Target, COA1 from Bugula neritina (possibly a single domain): MYQSFKKLIAANAVWKFCAAGALVPLSAALYNEKVQVDLKKQPYYMDSMKLISGYPVLEEYLGKSYSIKRISRGASSNTRIGKEFASLDIPVQGPKDRGVIHIQASRHLNGWVVDQMDIKLRNAQKEWTFYRNQKLGDE

Starting binder, a 117-residue nanobody: EVQLVESGGGLVQPGGSLRLSCVGSGRSLSYLQMGWYRQAPGQEPEFLARIYPNGGTEYADSVKGRFTISRDLAKSTVYLQMDYLKPEDTAVYYCNAEDPLRGTEAWGQGTQVTVSS

Backbone model:
Amino acid sequence: MYQSFKKLIAANAVWKFCAAGALVPLSAALYNEKVQVDLKKQPYYMDSMKLISGYPVLEEYLGKSYSIKRISRGASSNTRIGKEFASLDIPVQGPKDRGVIHIQASRHLNGWVVDQMDIKLRNAQKEWTFYRNQKLGDE
Amino acid sequence: EVQLVESGGGLVQPGGSLRLSCVGSGRSLSYLQMGWYRQAPGQEPEFLARIYPNGGTEYADSVKGRFTISRDLAKSTVYLQMDYLKPEDTAVYYCNAEDPLRGTEAWGQGTQVTVSS
């Protein structure tokens, strides 16, 4: 009788640990997806994607049909979201190479403005600026 | 490999204007970060202006409002329009290009600008 009781307690504890273990990973995955969706609704993200799609020179570095990955949010990333400034690190990968696009935006009275976009290719020593929000010099 | 040739320097009176040209070859300018620098004798080189691959521009405070960088991609040429020139603008002017794909930098040979009565 005592041995049956210990088996019952042990089995119930195992079930509780298994259930809790499965729920924690699923909850973290759902939360991380919600954060990605919310960030991708921000004006500075949406405007940056339009600017990138209109700037075909990135195909020279990455190759045609490069993909834009999830926003990097880890402690080692430069992604920082504030009330008046935002920066995003966005991994990109194509047939020729891969890299990270670094986006800088600032908030003004009339909304967010994308100030600069840089790319750092996998083996590059420094970031390379391909977009700067200043008067264009093209003739 | 990018090669750069400057032209358009010369002697000009104070208050005058001059337009420098920099013809690039070897790569489309739309892939390059290009700019203008100057160096007077016995001084460190000074950044003046830069044009980014998207065409966006940047200026040193010392020349903002007087100098204008521009480019003509079809002619593979970058320009520096210099207005309201002063004697202290006297220097050798250099065109620069950075190629981020190759991690390299190119300079022209320079063109002399002299502002004097």

The site combines a helix of the target carrying V57, E60 and Y61, the adjacent loop residue Y55, and a strand running from W128 to R132. Initially, the binder's CDR1 meets the helix, CDR2 lies along the strand, and CDR3 reaches target Y61 and W128. CDR2 and the framework also touch the target's C-terminal tail.

All structures and outcomes here are computed predictions, and no binding was measured. Numbering is sequential along each chain and follows no antibody scheme. Each variant edits the baseline, meaning the best binder so far.

## Variant 1: Y31F/Y52R

Binder Y31, in CDR1, rests on target V57 and E60, with a backbone hydrogen bond to Y61. Binder Y52, in CDR2, lies against target T129 and R132. After Y31F/Y52R, the binder shows a large predicted loss in affinity and has no reliable pose. The new arginine may be repelled by target R132, though the edits cannot be separated. The starting design remains the baseline.

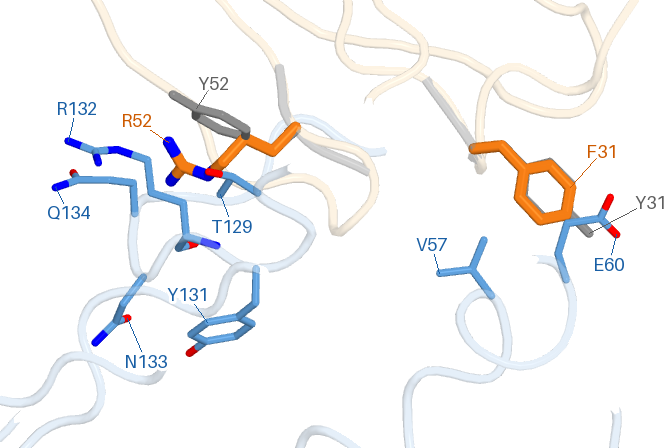
Y31F/Y52R laid onto the baseline pose near target V57, E60, T129 and R132, with old side chains gray, new ones orange and target residues blue. In every panel, a dashed line is a polar contact in that particular model; the discussion ignores those that don't recur across predictions.

## Variant 2: Y31F/G55L

Y31F again removes the hydroxyl from the ring on target V57 and E60. Binder G55, in CDR2, shares a backbone hydrogen bond with target G137. Introduced into the baseline, Y31F/G55L produces a large loss in modelled binding, and the complex becomes uncertain. Leucine may strain a turn that needs glycine's flexibility, but Y31F, common to both variants so far, could also contribute.

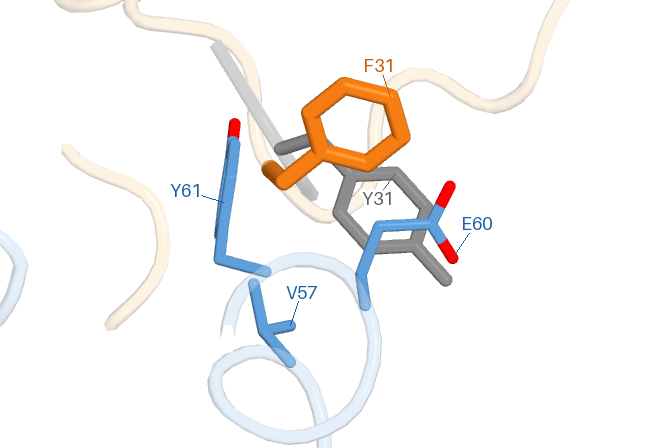
Y31F beside target V57, E60 and Y61.

## Variant 3: S30H/G56N

Binder S30 (CDR1) grazes target Y55 and V57, while binder G56 (CDR2) brushes target R132 and Q134 through L136. Were the binder to take on S30H/G56N, the expected result would be a severe loss of binding. No dependable pose emerges. Both edits enlarge small residues, so light contact may not imply spare room.

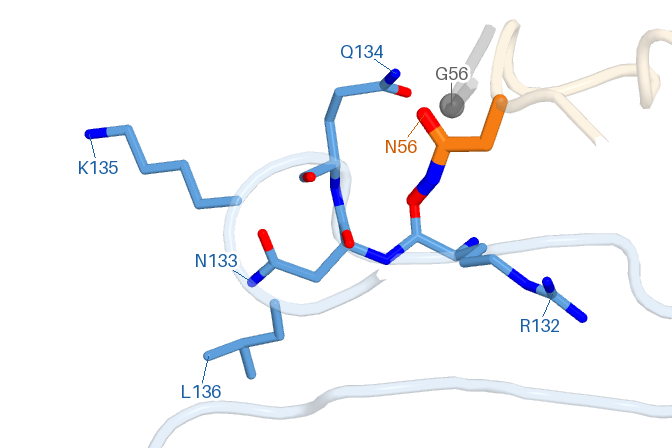
G56N beside target R132 through L136.

## Variant 4: Y31M/Y52F

Y31M replaces the ring on target V57 and E60 with a flexible, nonpolar chain. Y52F removes the hydroxyl from the ring on target T129 and R132. Against the baseline, the predicted binding advantage goes to the variant.

Both new side chains pack on the same partners, although the backbone bond to target Y61 is absent. The pose shifts, and binder G55 gains a backbone hydrogen bond to target Q134. Methionine may adapt better to the helix while phenylalanine preserves a flat face on the strand, but neither edit can be credited alone. Both enter the baseline.

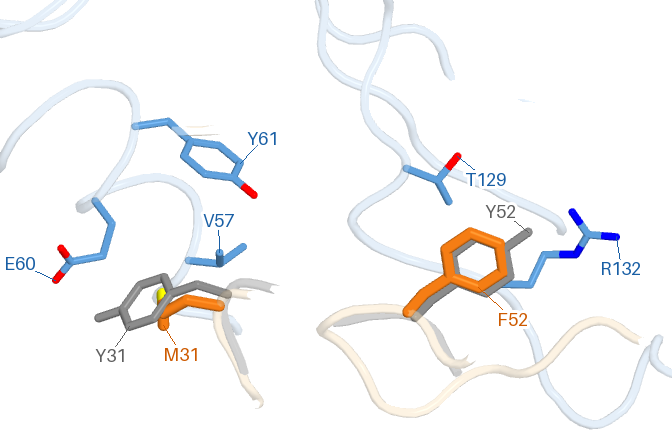
Y31M/Y52F with target V57, E60, Y61, T129 and R132.

## Variant 5: N54V/G56L

Binder N54, in CDR2, packs against target Y55 and Y131 and hydrogen-bonds to Y55 and the backbones of F130 and R132. Binder G56 only skims target R132 and Q134. After N54V/G56L, predicted affinity falls far below the baseline, and the binder's placement is unresolved. Valine lacks the amide that can bond to the strand's backbone, and leucine may crowd the turn.

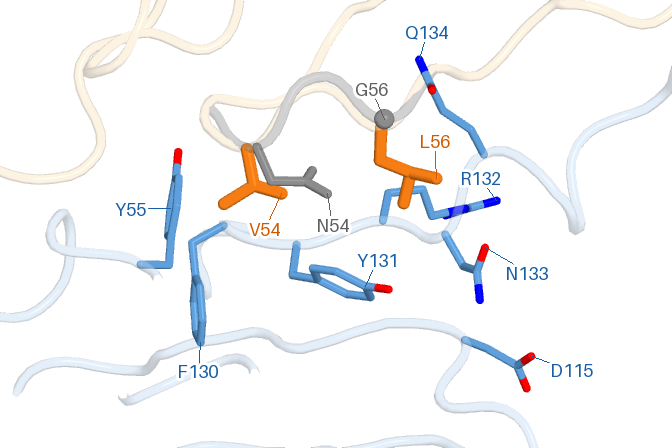
N54V/G56L laid onto the baseline pose near target Y55 and F130 through Q134.

## Variant 6: P53F/N54V

Binder P53 sits against target Y55 and F130, with a backbone hydrogen bond to Y55. Its neighbor N54 bonds to the target strand. Introduced into the baseline, P53F/N54V produces a steep loss in computed binding, leaving no credible pose. The recurrence of N54V suggests that the asparagine matters, although exchanging rigid proline for a bulky ring could itself distort CDR2.

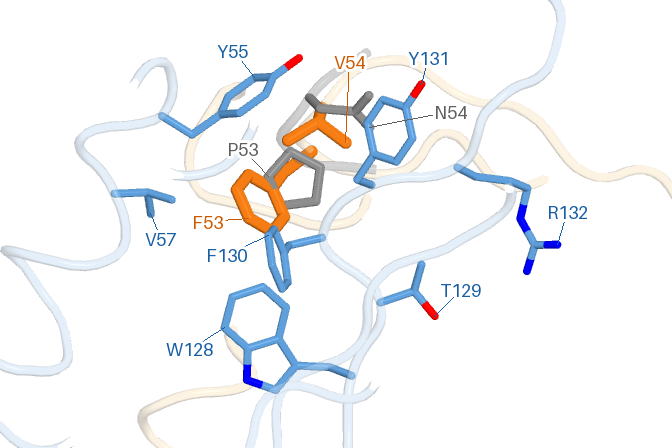
P53F/N54V near target Y55, V57 and W128 through R132.

## Variant 7: G55Y/P100E

The backbone of binder G55 bonds to target Q134, and binder P100, in CDR3, packs against target Y61 and W128. With G55Y/P100E, the expected result would be a major loss of binding. The model cannot place this variant with confidence. Glutamate brings charge to an aromatic surface suited to proline's nonpolar ring, and tyrosine may disrupt the CDR2 turn.

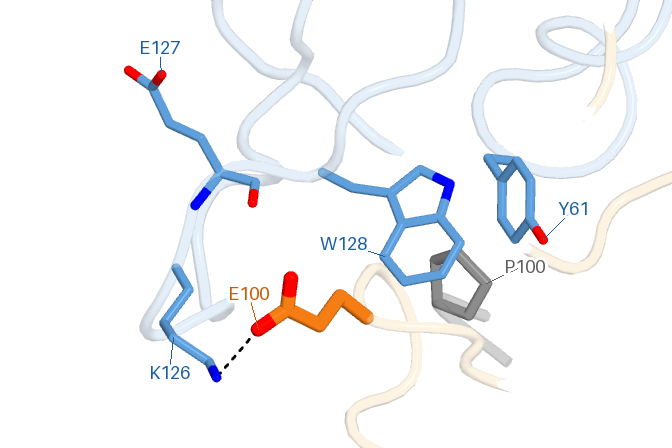
P100E near target Y61, K126, E127 and W128.

## Variant 8: M31D/E58N

Binder M31 lies on target V57 and E60, and binder E58, in CDR2, lightly touches target R132. In predicted binding, M31D/E58N versus the baseline gives a wide advantage to the baseline. The variant's pose is uncertain. Both charge changes look unfavorable: aspartate would face acidic E60, and asparagine gives up the attraction to R132.

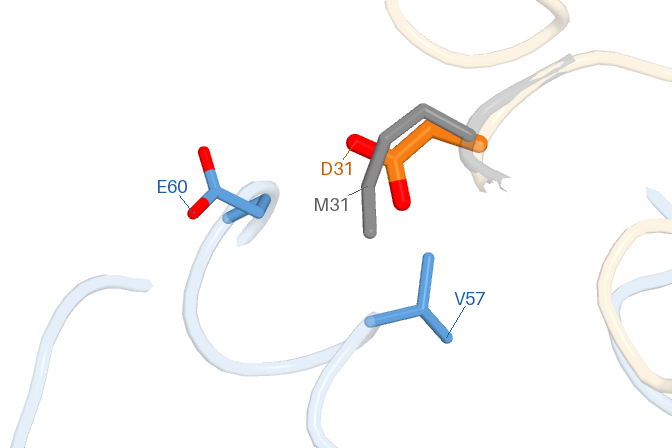
M31D laid onto the baseline pose beside target V57 and E60.

## Variant 9: Q33V/E58Y

Binder Q33, in CDR1, makes glancing contact with target W128 and T129, as binder E58 does with target R132. After Q33V/E58Y, the binder shows a large drop in modelled affinity, without a well-defined pose. Such marginal contacts do not readily explain the drop, though losing glutamine's reach or the negative charge near R132 may matter.

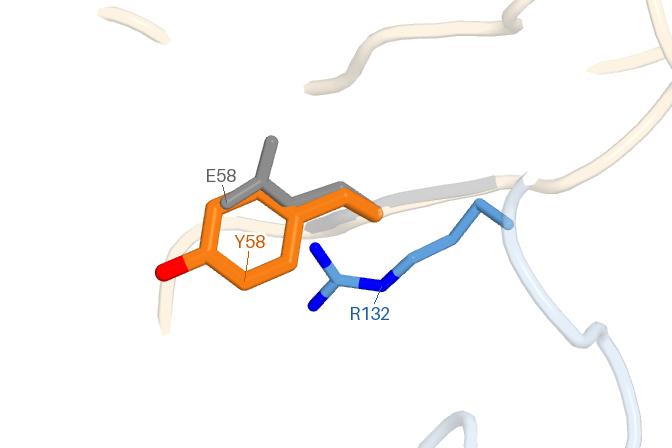
E58Y laid onto the baseline pose beside target R132.

## Variant 10: F52N/P100I

Binder F52 covers target T129 and R132, and binder P100 meets target Y61 and W128. Introduced into the baseline, F52N/P100I produces a large predicted loss in binding, and no trustworthy complex results. Asparagine probably cannot replace the ring's broad surface. Isoleucine stays nonpolar but removes proline's constraint on the backbone.

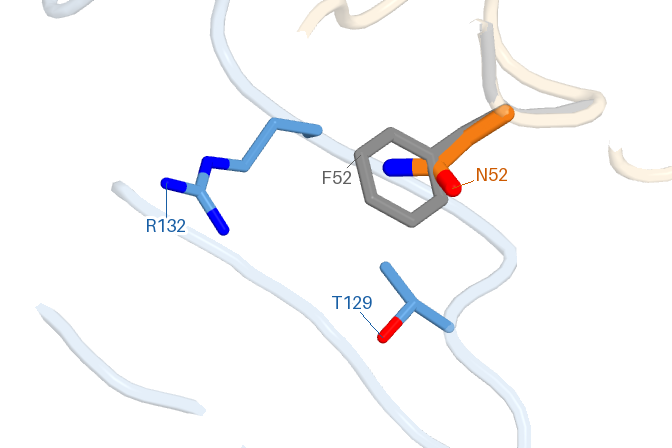
F52N laid onto the baseline pose beside target T129 and R132.

## Variant 11: G55K/L101M

Binder G55 bonds through its backbone to target Q134, and binder L101, in CDR3, rests on target Y61. Were the binder to take on G55K/L101M, predicted binding would be far weaker. The pose is again in doubt. L101M is chemically mild, so suspicion falls on replacing the glycine, though neither edit is tested alone.

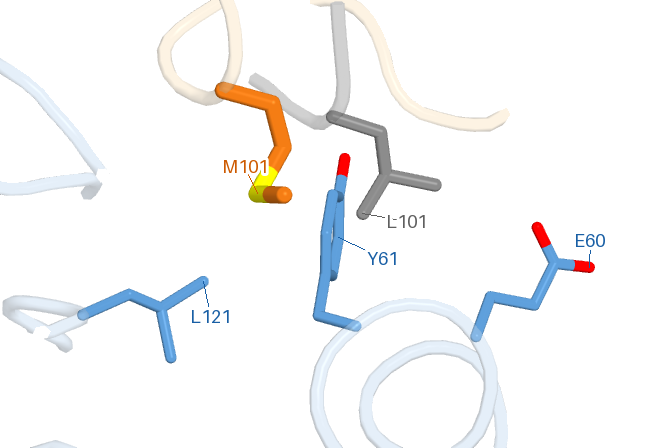
L101M near target E60, Y61 and L121.

## Variant 12: S30T/T57A

Binder S30 makes a backbone hydrogen bond to target Y55, while binder T57, in CDR2, grazes target R132 and Q134. Between S30T/T57A and the baseline, the computed advantage in binding lies with the baseline. T30 has no persistent target contact, and A57 only brushes Q134. Threonine's extra methyl may displace the backbone from Y55, while alanine offers the target less surface.

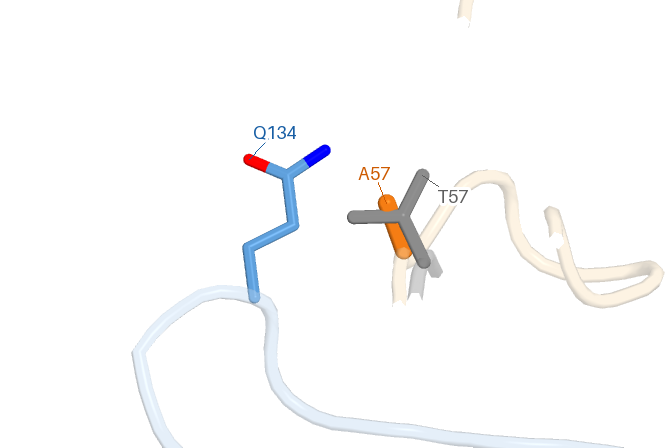
T57A beside target Q134.

## Variant 13: S30I/F52S

These edits alter binder S30, bonded to target Y55, and binder F52, packed on target T129 and R132. After S30I/F52S, expected affinity is far below the baseline, and no convincing pose is found. The result fits the earlier variants, in which larger residues at 30 and nonaromatic ones at 52 always accompany losses.

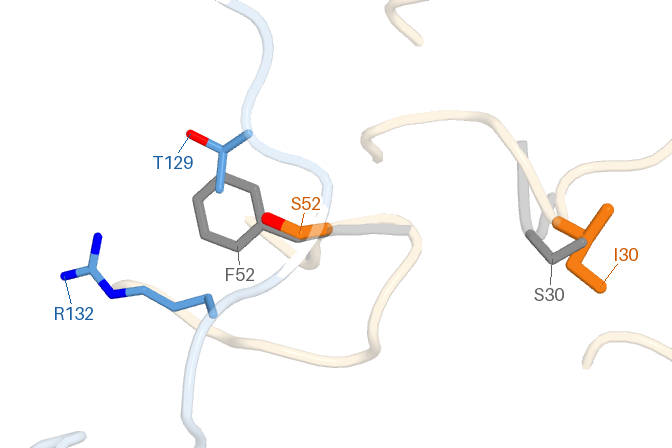
S30I/F52S laid onto the baseline pose, with target T129 and R132.

## Variant 14: D99S/T104S

Binder D99 and T104 both lie in CDR3, and neither has a lasting contact with the target. Introduced into the baseline, D99S/T104S produces a large gain in predicted binding.

S99 now packs on target Y61, while S104 remains out of contact. Binder R27 gains packing and a hydrogen bond with Y61, and binder Q33 settles against target W128, although the bond from binder G55 to target Q134 is lost. Removing a charge may let CDR1 and CDR3 close around these aromatic residues, but an indirect contribution from T104S cannot be excluded. Both edits are carried forward, joining Y31M/Y52F.

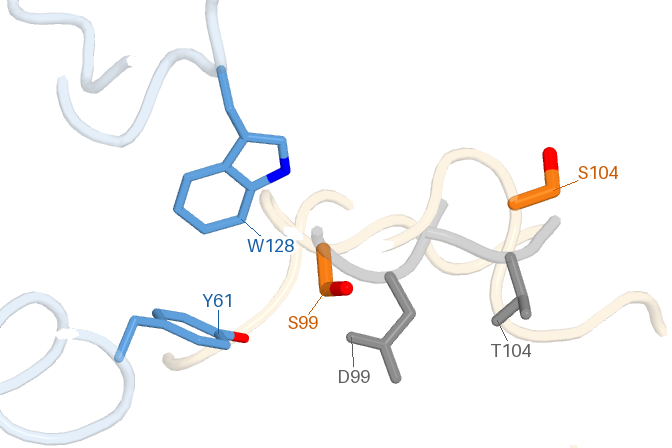
D99S/T104S with target Y61 and W128.

## Variant 15: S99D/P100N

Binder S99 touches target Y61, and binder P100 now nestles against target Y61, L121 and W128. Were the binder to take on S99D/P100N, the modelled result would be a large loss of binding.

D99 makes no stable contact, and N100 keeps only W128. Binder P53 gains packing on target Y55, but binder R27 and Q33 stop packing on target Y61 and W128, respectively, and binder M31 loses a backbone bond to Y61. Added charge and polarity probably loosen the fit around this nonpolar patch.

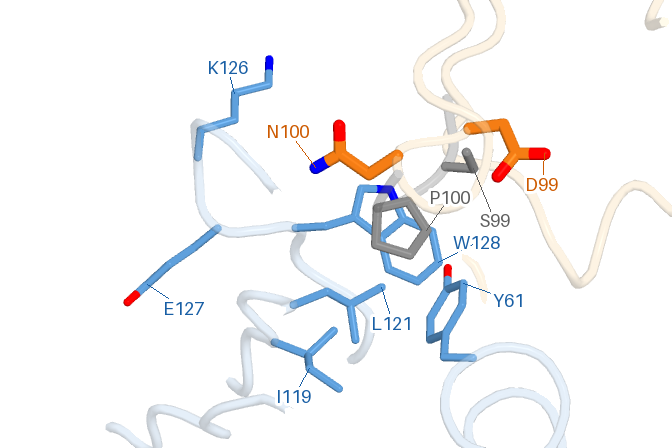
S99D/P100N near target Y61, I119, L121 and W128.

## Variant 16: G55I/S99N

Binder G55 now only skims target Q134, while binder S99 packs on target Y61. Set against G55I/S99N, the baseline holds a large predicted advantage in binding.

The variant adopts a different pose, in which I55 packs on target W128 and bonds through its backbone to target Y55, and N99 merely grazes target Y131. The new contacts apparently fail to compensate for the original arrangement. Every replacement of G55 accompanies a large loss, consistent with a role in shaping the loop.

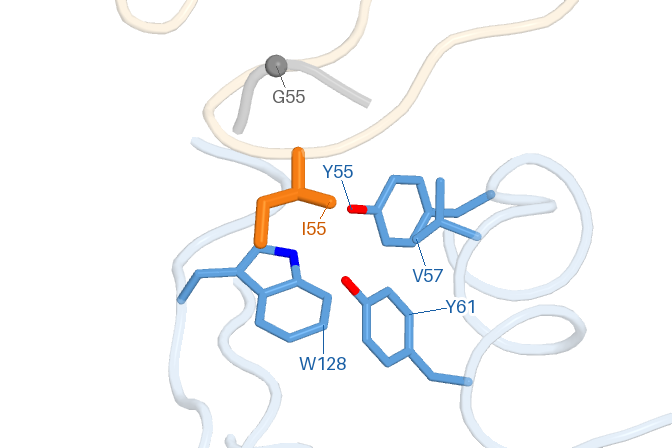
G55I near target Y55, V57, Y61 and W128, with the baseline binder laid onto the variant's pose.

## Variant 17: M31Y/P100V

Binder M31 spans target P56, V57 and E60, with a backbone bond to Y61. Binder P100 sits against target Y61, L121 and W128. After M31Y/P100V, the binder shows a large loss in predicted affinity.

Y31 keeps the bond but packs only on V57, whereas V100 retains all of proline's partners. Elsewhere, binder R27 stops packing on target Y61, binder P53 leaves target V57, and binder E98 loses its backbone bond to target W128. Tyrosine may fit the helix less closely, and proline may hold CDR3 in a shape that valine cannot. The baseline is unchanged.

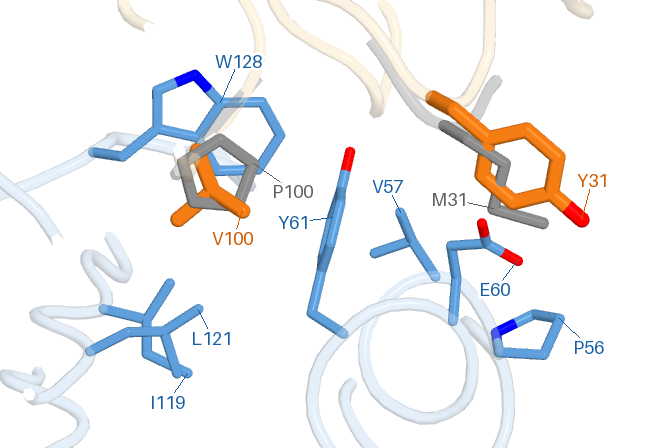
M31Y/P100V near target P56, V57, E60, Y61, L121 and W128.

## Overall design and the target's preferences

The best design is variant 14, carrying Y31M/Y52F/D99S/T104S. Its interface is modelled with confidence, and its predicted binding is far better than that of the starting design.

Sequence: EVQLVESGGGLVQPGGSLRLSCVGSGRSLSMLQMGWYRQAPGQEPEFLARIFPNGGTEYADSVKGRFTISRDLAKSTVYLQMDYLKPEDTAVYYCNAESPLRGSEAWGQGTQVTVSS

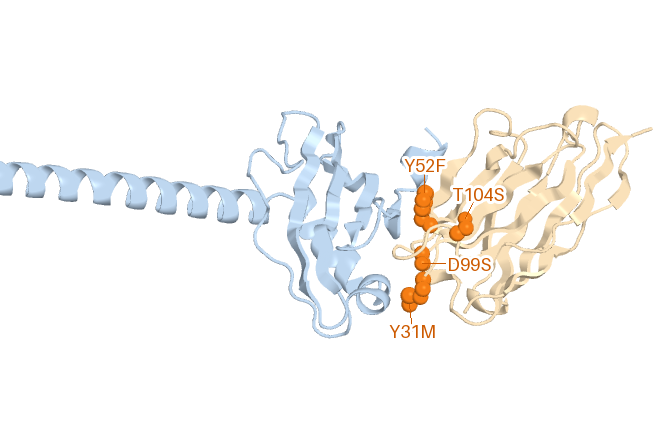
The final complex, with the target pale blue, the binder pale orange and side chains changed from the start as orange spheres.

The predictions favor a binder that surrounds target Y61 and W128. In CDR3, this means a small, neutral serine at 99, proline at 100 against target Y61, L121 and W128, and leucine at 101 on L121. In CDR1, flexible M31 covers the target helix, and R27 pairs with target E60 while contacting Y61. Binder Q33 rests on target W128 and bonds to the backbone of T129.

Along the target strand, the predictions favor an aromatic ring at binder position 52, proline at 53 against target V57, W128 and F130, and asparagine at 54 to bond with the strand's backbone. Binder E58 supplies a salt bridge to target R132.

They disfavor enlarging binder S30, G55 or G56, placing acidic residues at 31, 99 or 100, removing the ring at 52, and replacing N54 or P100, even with nonpolar side chains. Because every variant pairs two edits, these preferences for individual positions remain inferences.